Designing a minibinder for a winged helix-turn-helix protein

A phenylalanine sits on one helix of the target, a winged helix-turn-helix domain-containing protein from Latilactobacillus, with an arginine about a turn before it and a glutamate a turn after. The site therefore offers an aromatic ring flanked by opposite charges.

Target sequence: MTIETNYKSLKLCKHGLPTWDAMLPVALSVASKQSSAISRKEFSEAIVNSLQLPDNLRQLKSEKYPDVNIIDSRTTFPISELTIGGLIERPKRGFYVITPLGKQLLERYGGSLTSEKIHKLPQFIQHQDELKQKGLLCQESGHKSTNKFDFQFKLLNLIFGGRSFSPVQILKTL

Starting sequence of the 75-residue minibinder: SFESYSFELDGEKVEIEVSSPKEFVEEIPKDLYSDDEKQDLANEGYFEVLILRKGKKTILPFPSIEELADYILSQ

That phenylalanine is target F77. Each step below changes the binder and is compared with the current lead, the best design up to that point. All structures, and all judgments that a change strengthens, weakens or preserves binding, are computed rather than measured.

Problem: Binder Y33, in a loop, only grazes target S73 and R74. What does Y33K do?

Solution: The change is predicted to be damaging and is dropped. No reliable binding pose emerges, so any repulsion between the lysine and target R74 is conjecture.

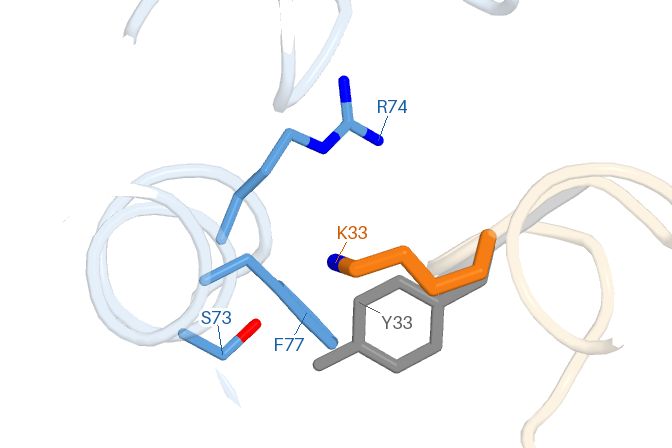
Y33K beside target S73, R74 and F77, with the old side chain gray, the new one orange and target residues blue. Throughout, dashed lines are the polar contacts of just the one model drawn; a bond that most other predictions lack is treated as absent in the text.

Problem: How does Y33Q fare, replacing the same tyrosine near target S73 and R74 with an uncharged amide?

Solution: The modelled interaction gets weaker, and the pose is again uncertain. Charge cannot explain both results, which suggests that the tyrosine itself matters. Y33 stays.

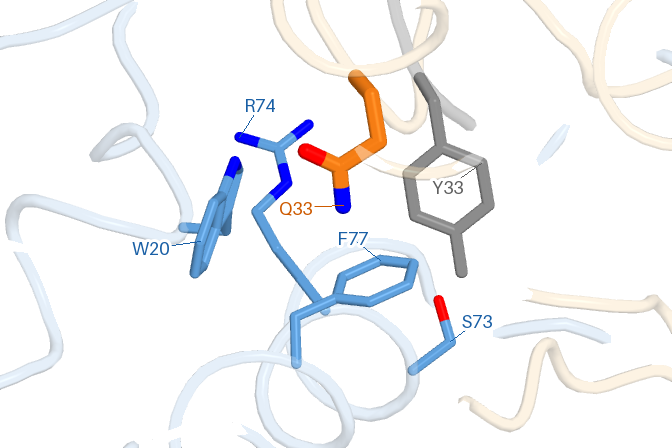
Y33Q with target W20, S73, R74 and F77.

Problem: Binder loop residue P29 rests on target K64 and Y65, and strand residue L60 on target S73 and T76. What follows from P29R/L60F?

Solution: The pair is predicted to be deleterious and is discarded. The binder cannot be placed reliably. A looser loop or a crowded strand could be responsible.

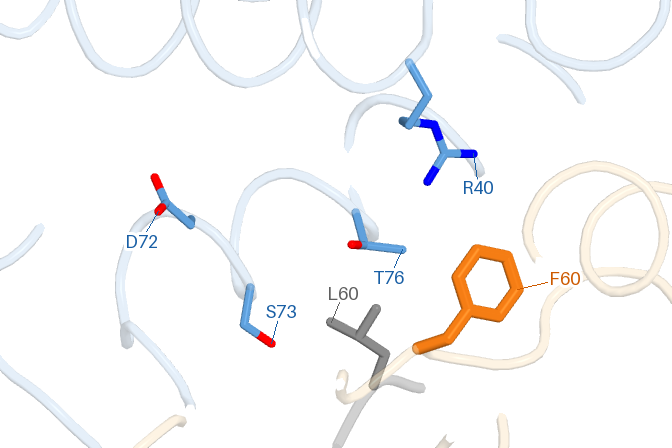
L60F among target R40, D72, S73 and T76.

Problem: Binder E8, on the first strand, makes only glancing contact with target F160. Does reversing its charge with E8R matter?

Solution: The change is predicted to be neutral, and the current lead stands. The arginine is just as peripheral, which probably explains the indifference. Elsewhere, binder L32 gains contact with target V68, while binder I59 loses a backbone hydrogen bond to target S73.

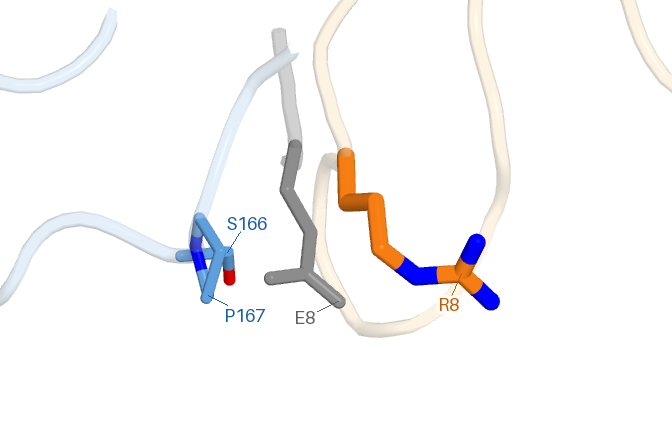
E8R near target S166 and P167.

Problem: Binder P21, in the first helix, touches target C138, and loop residue P63 lies against target S80 and I84. What does P21I/P63K do?

Solution: The modelled interaction weakens, so both prolines stay. There is no dependable pose, and this step alone cannot assign blame.

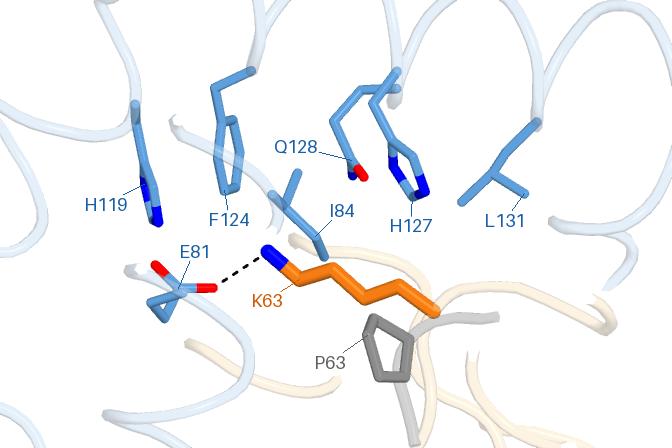
P63K with target E81, I84, H119, F124 and H127.

Problem: Binder L9, on the first strand, contacts target F160. What happens with L9I/P63K, which also replaces the proline against target S80 and I84?

Solution: This pair is predicted to be damaging and is set aside. The pose is unresolved once more, casting suspicion on the shared P63K.

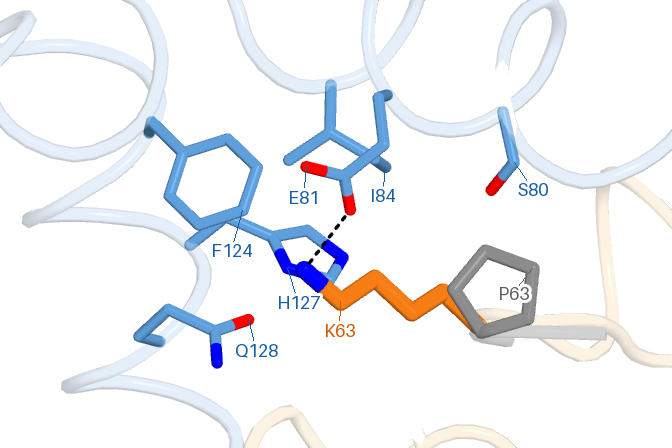
P63K beside target S80, E81, I84 and F124.

Problem: What does P63K do alone, at the binder's contact with target S80 and I84?

Solution: It is predicted to be deleterious, and the starting design remains the current lead. No trustworthy pose results. The compact, rigid proline probably shapes this loop, and its loss could explain both preceding results without implicating P21I or L9I.

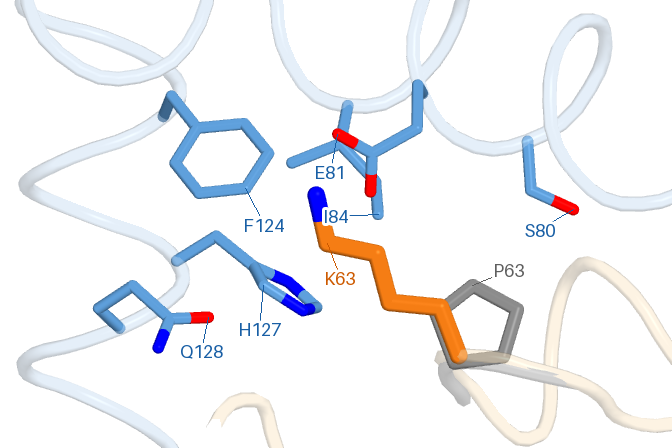
P63K laid onto the earlier design's pose, near target S80, E81 and I84.

Problem: Binder L41, in the second helix, touches target W20 and F77, while L73, in the third, touches target R93 and I159. How does L41M/L73I fare?

Solution: The modelled interaction gets much stronger, and this becomes the current lead. Binder M41 keeps only the F77 contact, and I73 keeps both of its predecessor's partners. Binder E37 gains a salt bridge to target R74, E17 a hydrogen bond to target T173, and L32 contact with target V68. Reshaped hydrophobic side chains may let the surfaces settle together, though neither change can be credited alone.

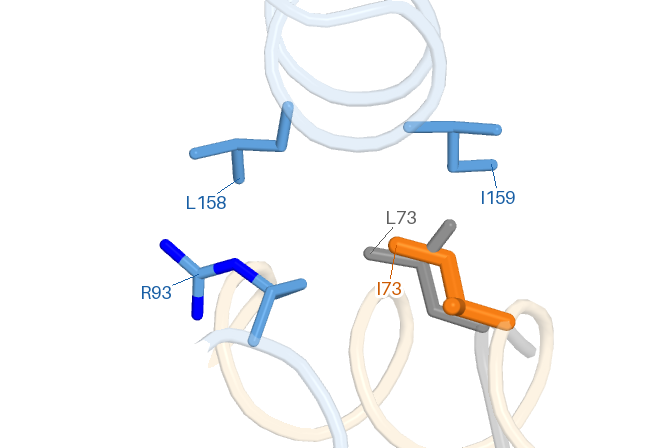
L73I with target R93, L158 and I159.

Problem: Binder E44, in the second helix, hydrogen bonds to target H119 and, through its backbone, H127. It also touches target F124 and lies near the like charge of E81. Binder F62 rests on target T76. What does E44N/F62W do?

Solution: The pair is predicted to be damaging and is not kept. Binder N44 only brushes target H119 and Q128, while W62 still meets T76. The pose shifts, and losses include the salt bridge from binder E37 to target R74. Shorter reach at 44 or extra bulk at 62 may outweigh any relief of repulsion.

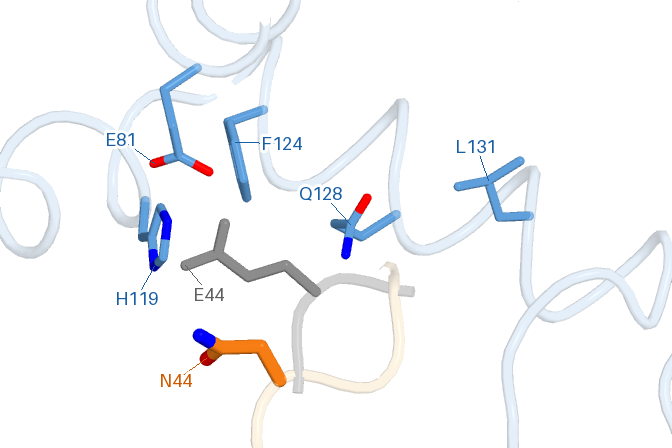
E44N among target E81, H119, F124 and Q128.

Problem: Binder loop residue L32 nestles against target S62, V68 and I70, and its backbone hydrogen bonds to target R74. What comes of shortening it with L32V?

Solution: The change is predicted to be highly advantageous and joins the current lead. Valine keeps only the backbone bond, but binder Y33 now hydrogen bonds to the backbone of target R74 and F77, and the backbone of binder D31 to target H15. The smaller residue seems to let the loop seat better, although some hydrogen bonds elsewhere disappear.

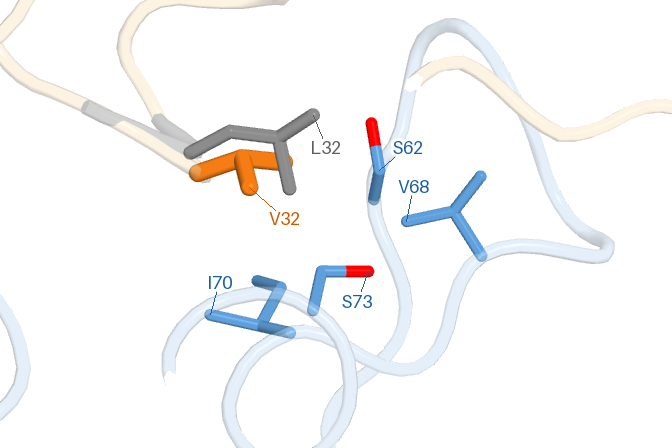
L32V with target S62, V68, I70 and S73.

Problem: Binder D31 hydrogen bonds with target H15, S62 and E63 and touches I70. In another loop, binder Y46 lies on target F77 and S80 and hydrogen bonds to E81. What does D31G/Y46F do?

Solution: The modelled interaction gets far weaker, and the pair is rejected. No convincing pose is found. Both changes remove hydrogen-bonding groups, and glycine adds flexibility, so either could be responsible.

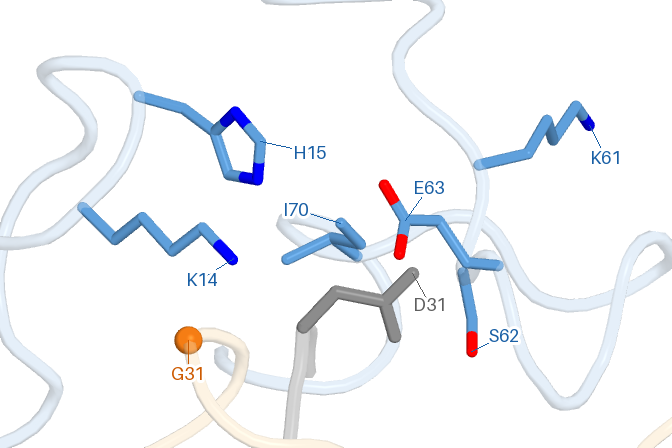
D31G near target H15, S62, E63 and I70.

Problem: How does Y46L fare, replacing only the binder tyrosine that meets target F77, S80 and E81?

Solution: It is predicted to be severely deleterious, so Y46 stays. Leucine reaches only F77, and the salt bridge from binder E37 to target R74 is among the other losses. Tyrosine probably suits this spot by offering a ring to F77 and a hydroxyl to E81.

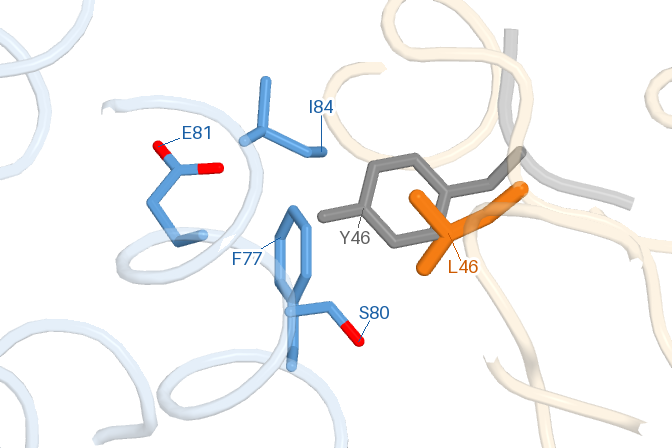
Y46L beside target F77, S80, E81 and I84.

Problem: Binder K22, in the first helix, contacts target Q139, and binder I73 sits against target R93 and I159. What follows from K22Q/I73W?

Solution: The pair is predicted to be very damaging and is dropped. Binder Q22 scarcely reaches Q139, W73 keeps both partners, and binder L68 loses contact with target F151. The bulky tryptophan may nudge the third helix, but its effect is not isolated.

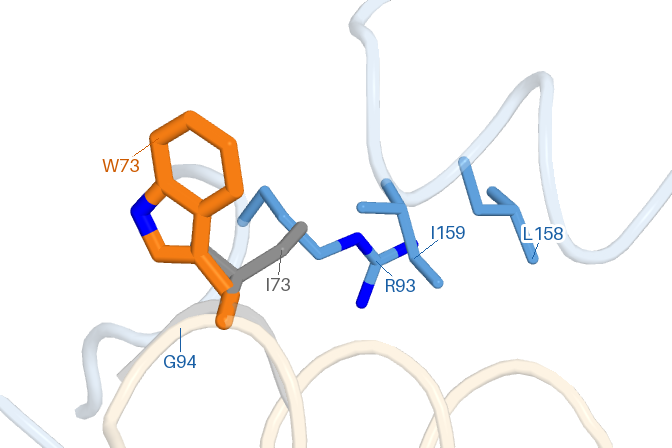
I73W with target R93, G94, L158 and I159.

Problem: Neither F24, in the binder's first helix, nor D40, in its second, touches the target consistently. What does F24M/D40E do?

Solution: The pair is predicted to be beneficial, and both changes enter the current lead. M24 still makes no lasting contact, but E40 reaches target F77, despite lying near the negative E81. Binder N43 and E44 regain contacts with target Q128, F124 and H127. Glutamate's extra carbon plausibly helps, though M24 could contribute from within the binder.

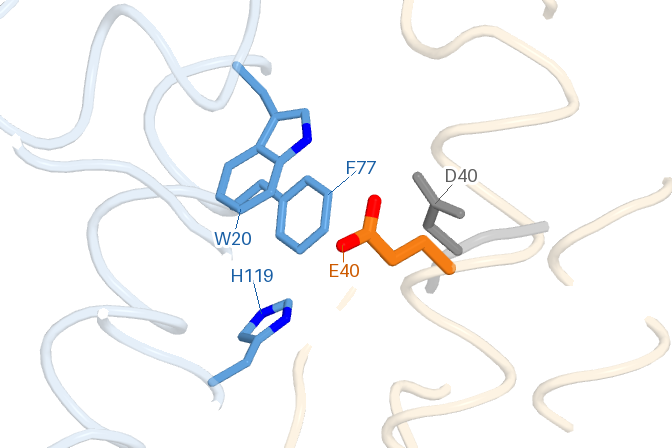
D40E near target W20, F77 and H119.

Problem: Binder E40 lies on target F77, close to the like charge of target E81. What happens when E40K reverses its charge?

Solution: The modelled interaction becomes much weaker, and E40 is retained. Lysine contacts target W20 instead of F77, while binder Y33 loses its packing on F77 and its bonds to the backbone of target R74 and F77. Preserving this arrangement apparently matters more than removing one repulsion.

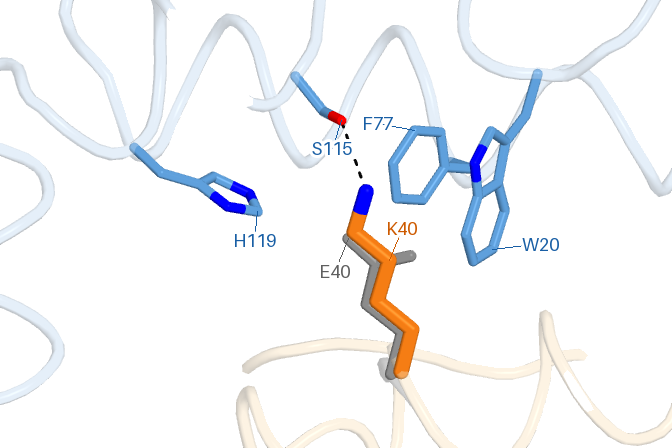
E40K with target W20, F77, S115 and H119.

Problem: Binder E3, on the first strand, forms a salt bridge with target K148. Binder E66, in the third helix, forms one with target K154 and touches L158. How does E3D/E66R fare?

Solution: The pair is predicted to be deleterious and is left behind. D3 preserves its bridge, but R66 gives up K154 and sits near the positive target R90, and binder D70 loses its bridge to target R93. The charge reversal is the likelier cause, though it is not tested alone.

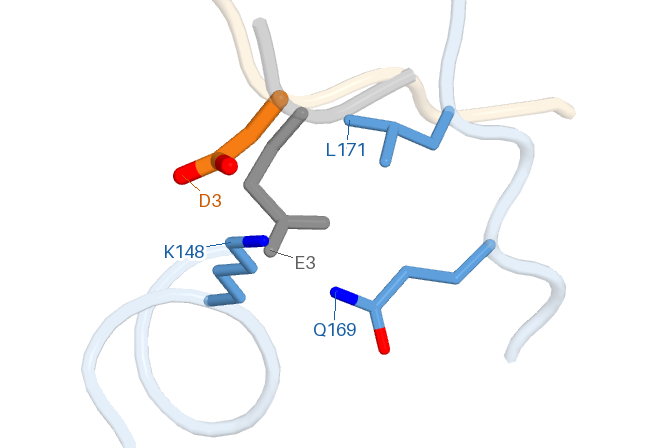
E3D beside target K148, Q169 and L171.

Problem: Binder I59, on the fourth strand, leans on target Y65. What does an aromatic ring do there, in I59F?

Solution: The modelled interaction gets weaker, and I59 stays. Phenylalanine touches the same tyrosine, so the contacts do not explain the result.

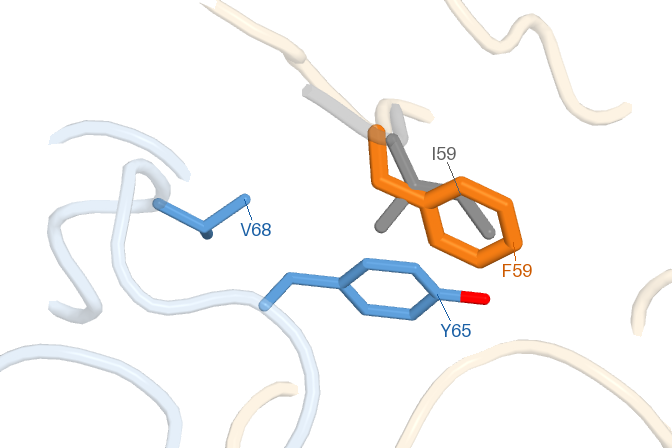
I59F with target Y65 and V68.

The best design overall carries F24M/L32V/D40E/L41M/L73I and is predicted to bind far better than the start.

Final sequence: SFESYSFELDGEKVEIEVSSPKEMVEEIPKDVYSDDEKQEMANEGYFEVLILRKGKKTILPFPSIEELADYIISQ

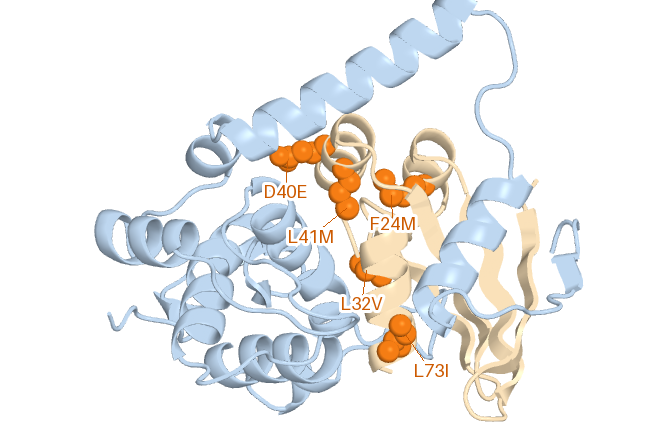
The whole final complex, with the target pale blue, the binder pale orange and the side chains that differ from the start as orange spheres.

The predictions favor a binder that surrounds target F77 with tyrosines at 33 and 46, each supplying a ring and hydrogen bonds, alongside glutamate at 40 and methionine at 41. They favor a small valine at 32 and proline at 63. Nearby, binder D31 bonds to target S62 and E63, E37 to target R74, and E44 to target H119.

The target's hydrophobic stretch from F151 to F160 is covered by binder Y5, F7, L9, I65, L68, I72 and I73. Acidic side chains meet the surrounding positive charges: binder E3 pairs with target K148, E66 with target K154, and E67 and D70 with target R90.

The predictions argue against lysine at binder positions 33, 40 or 63, glutamine at 33, leucine at 46 and phenylalanine at 59. Glycine at 31, arginine at 66 and tryptophan at 73 are also suspect, though only from paired changes. Overall, they favor small adjustments of side-chain length and branching over added bulk or reversed charges within the interface.